The target is a bacterial acyl-CoA thioesterase.

Target sequence: MLGGHVMHLVDLCGAIAAMRHARCSVVTASVDQMTFLHPIRIGELVLLKSQVNRVFRTSMEVGVKVWVENLHSGHMRHTSSAYLTFVALDRAGNRVLLHPVVPETDEEKRRFSEAAERRAYRLAFKEKTKTDSGQTA

Starting nanobody, numbered sequentially along the chain like the target: EVQLVESGGGVVQPGGSLRLSCAASGSISSEPLNAWYRQAPGKQRELVALIAASGRIDSADSVKGRFTISRVNAKDTVYLQMNSLRPEDTALYYCYMVNIRGEDDSQYWGQGTLVTVSS

In silico complex, binder last:
């Protein structure tokens, strides 16, 4: 299975979680880098599980876990995780304010905190480092 | 609004050490990430090291093993310990902070502190 096919399914799975939360259209704003340990083999079942980790205001981070099951043995292994940012849009294309996620369990709190960290990383790595070059002699 | 003020830059010989400090005008304890960037003359600004609130650290390959970023929330201060300095480390060093406040995320930069490594 080509990696591009899995990434498409990851985006779709994440979009479903985002749309269920927002109850409107969503668009993918970013996808964090993900790594697969090994290619997914022919005849293996791919399972995708997604959850909204954090709402920022009109955007949200969705985590998608990728599992592989051997259909003969039933053995499952986690092979990758992806983190996507979706933006909610109304019919006119305007951003929509989202109901926040309130984490309750320790795992939800960890996902919530780590989502802010990943967003901060994305902002930091997007910096082209063009300083404000208004310095003159 | 948060202001960042760097200090600790100067002139040092190759192999020497400097410790940069970045004092924030407000609390940094709830902010998810701080970093140091640098810009050498005629070059683009580049990430040197970053530290997340979780304690995770990431550094440029060119400085791994030589530079250590740290964060002391009680002092609202971020540090960069620079050891084994090389002439190619000569640059203006900038402190950086990200506030995650929903859609209006804010990025803050200091004015920079100059580090010169020359024999």
């Amino acid at each position: 299975m080509l990696g591009g096919h899995v990434m498409h399914l990851v985006d779709l799975c994440g979009a479903i979680a985002a749309m269920r939360h927002a109850r409107c259209s969503v668009v993918t704003a970013s996808v964090d880098q993900m790594t697969f340990l090994h290619p997914i083999r022919i005849g293996e079942l791919v399972l995708l599980k997604s959850q909204v980790n954090r709402v920022f205001r009109t955007s949200m981070e969705v985590g998608v876990k990728v599992w592989v099951e051997n259909l003969h043995s039933g053995h499952m292994r986690h092979t990758s995780s992806a983190y996507l940012t979706f933006v909610a849009l109304d019919r006119a294309g305007n951003r929509v304010l989202l109901h926040p996620v309130v984490p309750e369990t320790d795992e939800e709190k960890r996902r919530f905190s780590e989502a802010a960290e990943r967003r901060a990383y994305r902002l930091a790595f997007k910096e082209k480092t063009k300083t404000d070059s208004g310095q003159t002699a | 609004e948060v202001q960042l003020v760097e200090s600790g830059g100067g002139v040092v010989q190759p192999g020497g050490s400097l410790r940069l400090s970045c004092a924030a005008s407000g609390s940094i304890s709830s902010e998810p990430l701080n970093a140091w960037y640098r810009q050498a003359p005629g070059k683009q600004r580049e990430l040197v090291a970053l530290i997340a609130a979780s304690g995770r650290i990431d550094s440029a390959d060119s400085v791994k093993g030589r530079f250590t970023i740290s964060r002391v929330n009680a002092k609202d201060t971020v540090y960069l310990q620079m050891n084994s300095l090389r002439p190619e480390d000569t640059a203006l060093y900038y402190c950086y902070m990200v506030n995650i406040r929903g859609e209006d995320d804010s990025q803050y930069w200091g004015q920079g502190t100059l580090v010169t490594v020359s024999s």

All structures and binding effects described here are computed, not measured.

In this binder, Ala52Leu + Asp105Tyr is predicted to boost binding. In CDR2, leucine keeps alanine's contact with target Glu117, and the backbones of binder residues 53 and 54 gain hydrogen bonds to that glutamate. In CDR3, tyrosine gives up a salt bridge to target Arg119 but still rests against target Leu123. A better-seated CDR2 may explain the gain, though neither mutation is tested alone. The pair becomes the baseline.

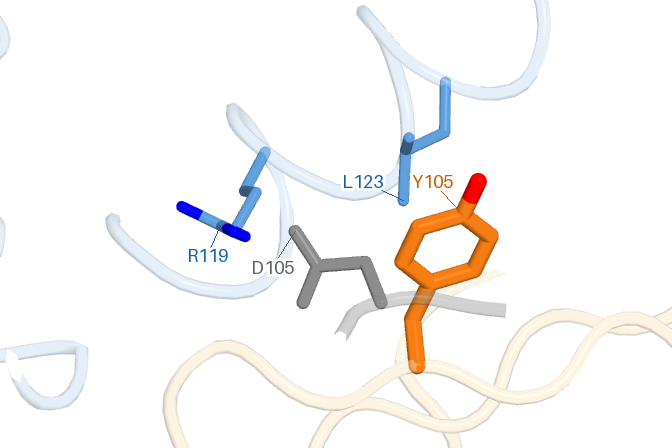
Asp105Tyr beside target Arg119 and Leu123, with the old side chain gray, the new one orange and target residues blue. Each close-up shows one of several predicted models, with close polar atoms joined by dashes; only those that persist from model to model count as bonds in the text.

The Leu52Phe + Tyr96His variant, modelled with the target, is seemingly a much weaker binder. No reliable pose emerges, so its contacts are unknown. In the baseline, Leu52 lies against target Glu117, and Tyr96 in CDR3 covers target Ala124 and Glu127. Phenylalanine may be too bulky, or histidine too small and polar. The baseline stays.

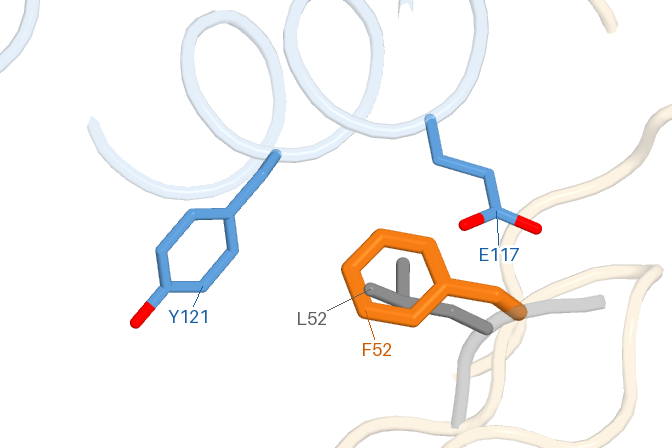
Leu52Phe with target Glu117 and Tyr121.

Given Glu31Asp + Asp58Glu + Tyr105Val, the model expects improved binding. Residue 31 in CDR1 has no persistent contact in either form. In CDR2, the longer Glu58 keeps a hydrogen bond to target Tyr121 and now also packs against it. Val105 moves from target Leu123 to Phe56.

Elsewhere, binder Val98 reaches target Leu123, the Gly102 backbone bonds to target Arg54, and Glu103 meets target Val55, while binder Pro32 and Leu47 lose contacts. The compact valine may let CDR3 settle against the target's strand, but the credit is shared. All three mutations are carried forward.

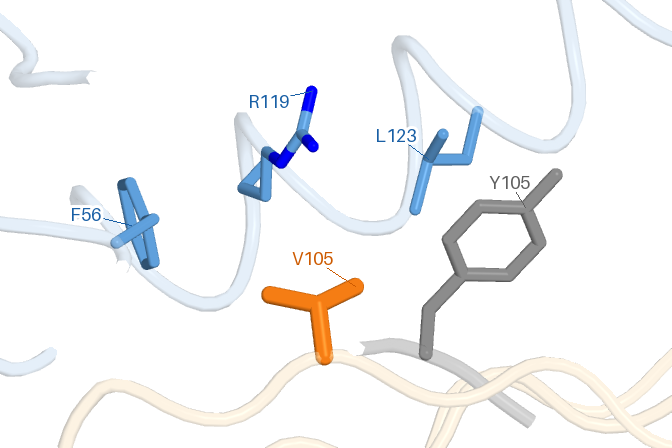
Tyr105Val among target Phe56, Arg119 and Leu123.

Ser54His + Val105Gln is predicted to reduce binding sharply. Histidine in CDR2 retains a hydrogen bond to target Glu117 and adds packing, but the polar Gln105 finds no lasting partner. Binder Gly102 loses its bond to target Arg54, and Glu103 leaves target Val55 and Pro100. Although binder Ile100 picks up target Phe56, the tip of CDR3 appears to loosen. Neither mutation is kept.

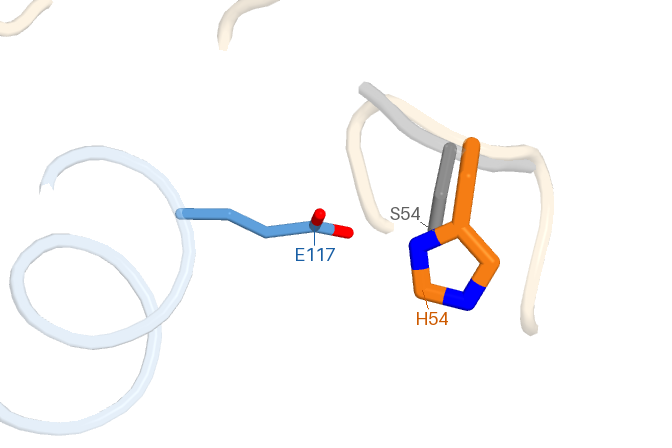
Ser54His next to target Glu117.

Modelled in complex, Val98Tyr + Ile100Arg looks far weaker than the baseline, and the binder cannot be placed with confidence. The original CDR3 side chains fit closely against a target helix, Val98 on Ala120 and Leu123, and Ile100 on Ala116, Arg119 and Ala120. Tyrosine could crowd this surface, while arginine would bring positive charge near target Arg119. Both are dropped.

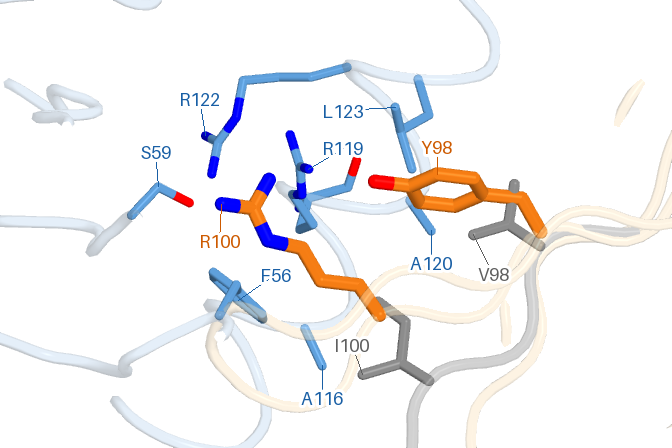
Val98Tyr + Ile100Arg laid onto the baseline pose, near target Ala116, Arg119, Ala120 and Leu123.

Given Ser54Arg + Ile100Asn, the model expects greatly diminished binding. Binder Arg54 keeps the backbone hydrogen bond to target Glu117 but replaces serine's side-chain bond with packing, forming no salt bridge. Asn100 hydrogen-bonds to target Arg119 and the Ala116 backbone, yet leaves Ala120. Contacts with target Arg54, Val55 and Thr131 also disappear. New hydrogen bonds need not repay lost nonpolar packing, since polar groups must shed water to form them. The baseline is unchanged.

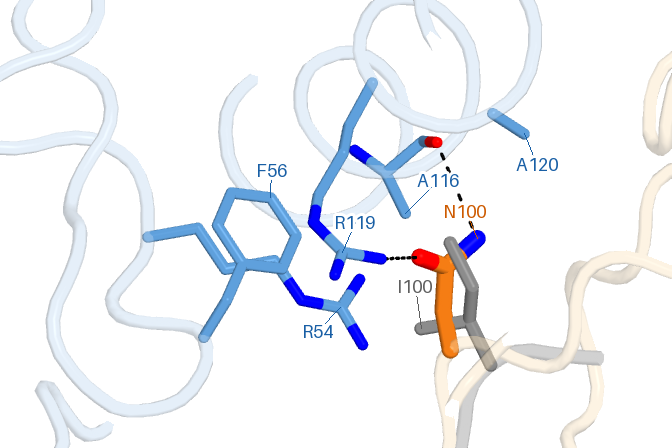
Ile100Asn with target Ala116, Arg119 and Ala120.

In this binder, Gly102Met + Asp104Met is predicted to reduce binding. At the CDR3 tip, Met102 preserves the backbone bond to target Arg54 but adds nothing through its side chain. Met104 merely lies against target Arg57, where aspartate forms a salt bridge. The lost charge pair is a plausible cost, as is the loss of glycine's flexibility. The pair is set aside.

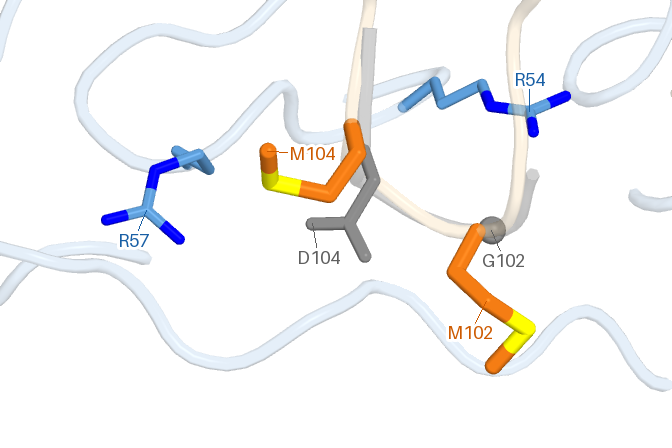
Gly102Met + Asp104Met beside target Arg54 and Arg57.

The modelled Pro32Arg + Glu103Gln variant is seemingly a stronger binder. Residue 32 in CDR1 has no stable contact before or after, and Gln103 touches the same target residues as glutamate: Val55, Phe56, Arg57 and Pro100. The contacts do not explain the gain, although a neutral amide might be easier to bury than a carboxylate. This candidate becomes the baseline.

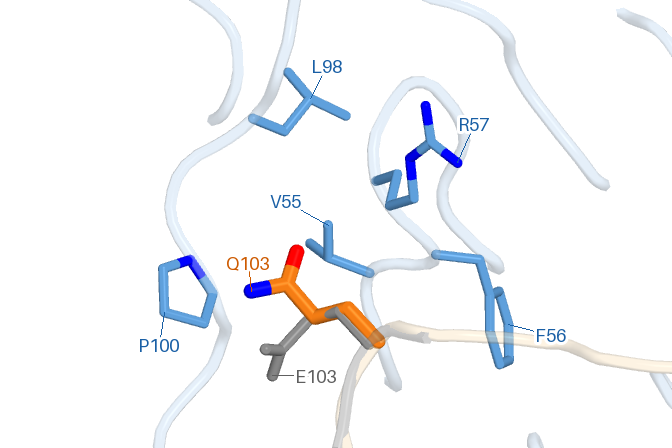
Glu103Gln against target Val55, Phe56, Arg57 and Pro100.

Given Leu33Gln + Leu52Ile, the model expects much poorer binding and finds no convincing pose. In the baseline, Leu33 in CDR1 covers target Ala120 and Ala124, while Leu52 lies on target Glu117 and Tyr121. Glutamine would put an amide on a nonpolar patch, and isoleucine branches closer to the backbone than leucine. Either could spoil the fit, and both leucines stay.

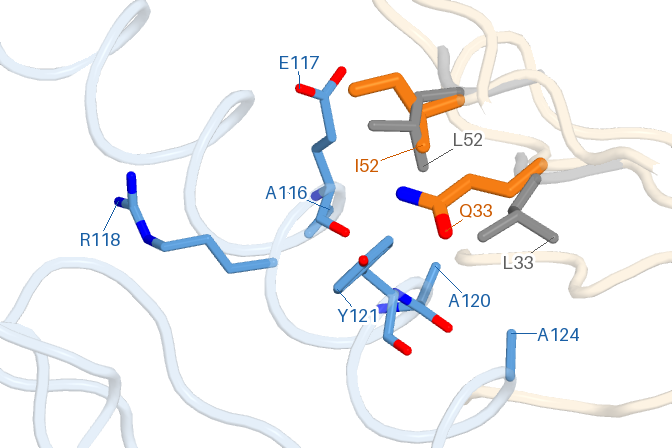
Leu33Gln + Leu52Ile laid onto the baseline pose, near target Glu117, Ala120, Tyr121 and Ala124.

Leu50Tyr + Val105Ala is predicted to weaken binding greatly. Tyr50 in CDR2 still meets target Tyr121, but binder Leu52 and Glu58 lose their hold on it, suggesting that the larger ring displaces them. Ala105 leaves target Phe56 and only grazes Arg119 and Leu123. With contacts eroded in two places, the cost cannot be assigned to one mutation. The baseline stands.

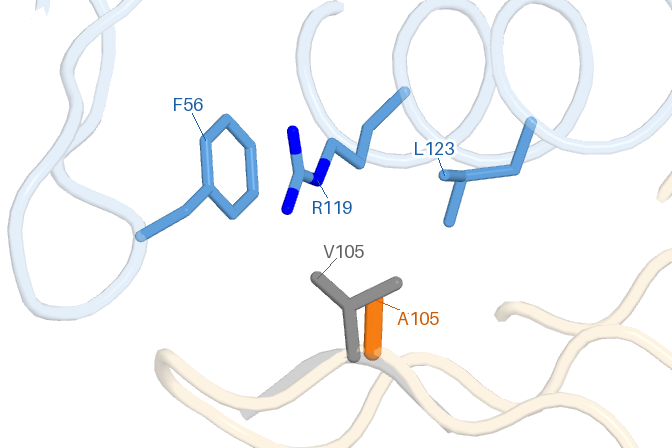
Val105Ala with target Phe56, Arg119 and Leu123.

The Leu52Tyr + Ser54Ala variant appears far weaker when modelled, with no dependable pose. Binder Ser54 holds target Glu117 through both backbone and side chain, and alanine lacks the hydroxyl for the second bond. Tyrosine may also overfill the space that Leu52 occupies beside target Glu117 and Tyr121. Neither is adopted.

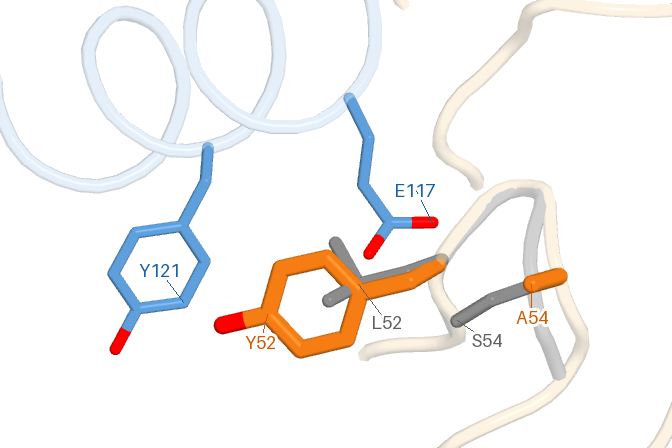
Leu52Tyr + Ser54Ala laid onto the baseline pose, beside target Glu117 and Tyr121.

Given Asp31Tyr + Val98Ser, the model expects strongly diminished binding. In the current baseline, Asp31 forms a salt bridge with target Arg54 and touches Ala116. Tyrosine does neither, and binder Arg32 moves in, close to the like charge of target Arg54. Ser98 loses target Leu123 and scarcely reaches Ala120. Binder Tyr96 also lets go of the helix, and Val105 shifts from target Phe56 to Leu123. Both charge pairing and packing seem to suffer, and the mutations are discarded.

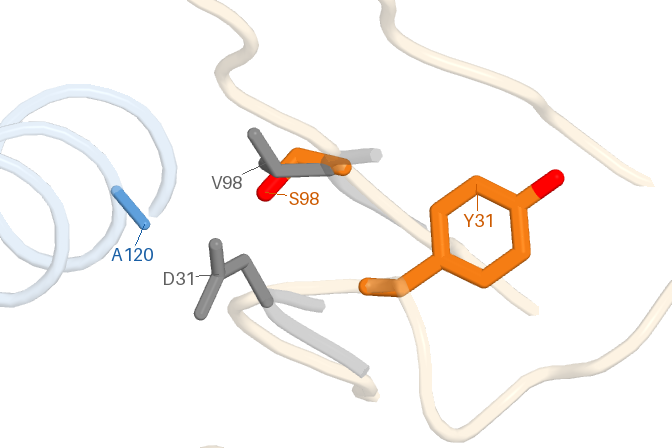
Asp31Tyr + Val98Ser near target Ala120, with the old binder laid onto the new pose.

In this binder, Tyr96Ile + Ile100Pro + Gly102Pro is predicted to reduce binding severely, and no trustworthy pose is found. The mutations replace two side chains that cover the target helix and the glycine that bonds to target Arg54. Proline restricts the backbone and has no amide hydrogen to donate, so two of them could reshape CDR3. The baseline remains.

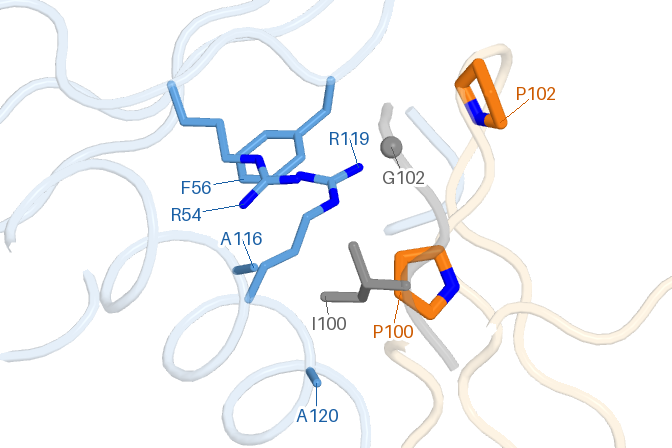
Ile100Pro + Gly102Pro near target Arg54, Ala116, Arg119 and Ala120.

The modelled Asp31Glu + Val105Asp variant seems about as good a binder as the baseline. Glu31 preserves the salt bridge to target Arg54 and the contact with Ala116. Asp105 exchanges target Phe56 for a salt bridge to Arg119 and packing on Leu123. Position 105 thus appears to have two workable options, one nonpolar and one charged. With no clear gain, the baseline is retained.

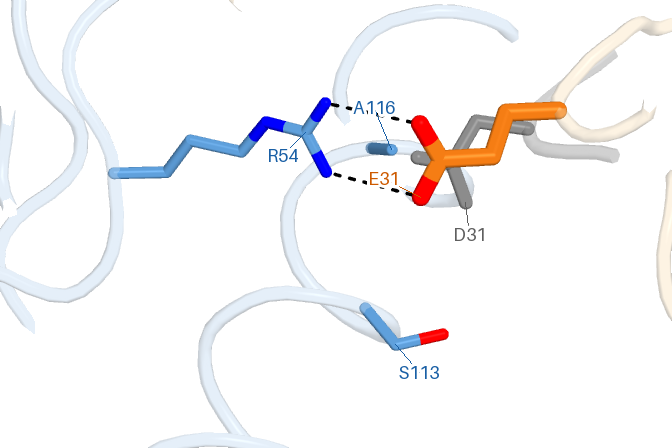
Asp31Glu with target Arg54, Ser113 and Ala116.

Given Ile100Val + Gln103Thr, the model expects essentially unaltered binding. The shorter Val100 keeps only target Ala116, but binder Val105 picks up target Arg119 and Leu33 gains target Tyr121, perhaps compensating. Thr103 touches the same target residues as glutamine. The baseline is not replaced.

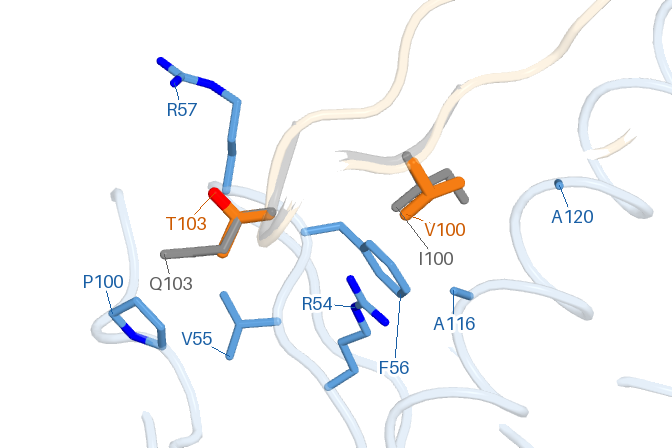
Ile100Val + Gln103Thr among target Val55, Phe56, Arg57, Pro100 and Ala116.

Leu50Val + Ile100Thr + Gly102Arg is predicted to lower binding substantially. Val50 hardly reaches target Tyr121, and Thr100 retains only target Ala116. Arg102 keeps the backbone bond to target Arg54 but adds positive charge near it. Since valine at 100 is tolerated with the same reduced contact, the cost more likely comes from threonine's polarity or the other two mutations. None is kept.

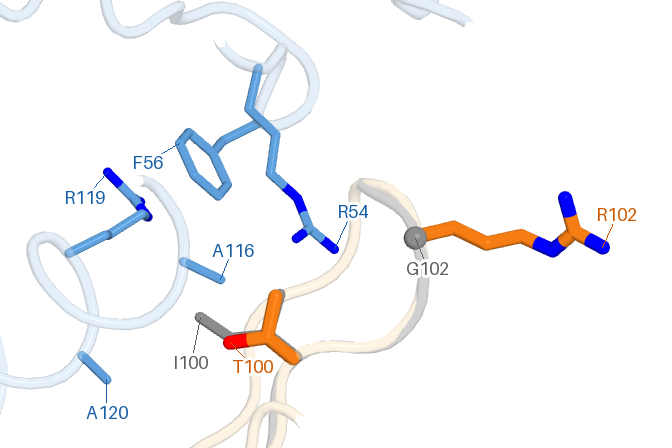
Ile100Thr + Gly102Arg near target Arg54, Ala116, Arg119 and Ala120.

The best design overall is the baseline reached with Pro32Arg + Glu103Gln. Relative to the start, it carries Glu31Asp + Pro32Arg + Ala52Leu + Asp58Glu + Glu103Gln + Asp105Val. It is predicted to bind far better, with moderate confidence in the modelled interface.

Final sequence: EVQLVESGGGVVQPGGSLRLSCAASGSISSDRLNAWYRQAPGKQRELVALILASGRIESADSVKGRFTISRVNAKDTVYLQMNSLRPEDTALYYCYMVNIRGQDVSQYWGQGTLVTVSS

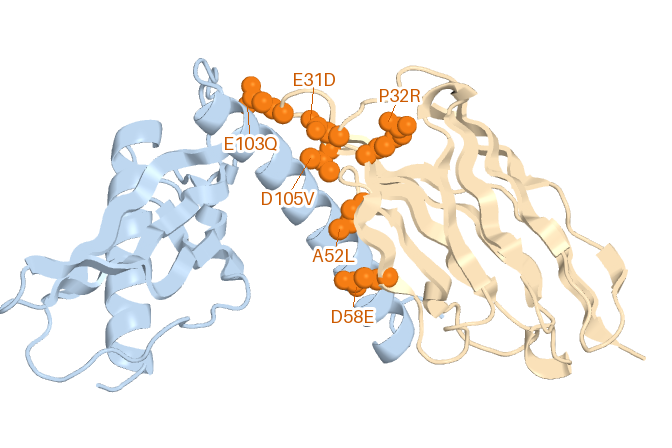
The final complex, with the target pale blue, the binder pale orange and side chains that differ from the start as orange spheres.

For this target, the predictions favor medium-sized nonpolar side chains along the helix from Ala116 to Ala124: binder Leu33, Val98 and isoleucine or valine at 100, with Leu50 and Leu52 against target Tyr121. Binder Tyr96 and framework Tyr37, Arg45 and Trp109 extend the interface across target Ala124 and Glu127. Around this core, the favored polar partners are Ser54 for target Glu117, Glu58 for target Tyr121, and an acid at 31 for target Arg54.

In the rest of CDR3, the predictions favor Gly102, a neutral glutamine or threonine at 103, and Asp104 near target Arg57. Position 105 takes either valine against target Phe56 or aspartate against target Arg119. They disfavor aromatic rings at 50, 52 and 98, polar replacements in the nonpolar core, and prolines at 100 and 102. Because every candidate combines mutations, these preferences for single positions remain inferences.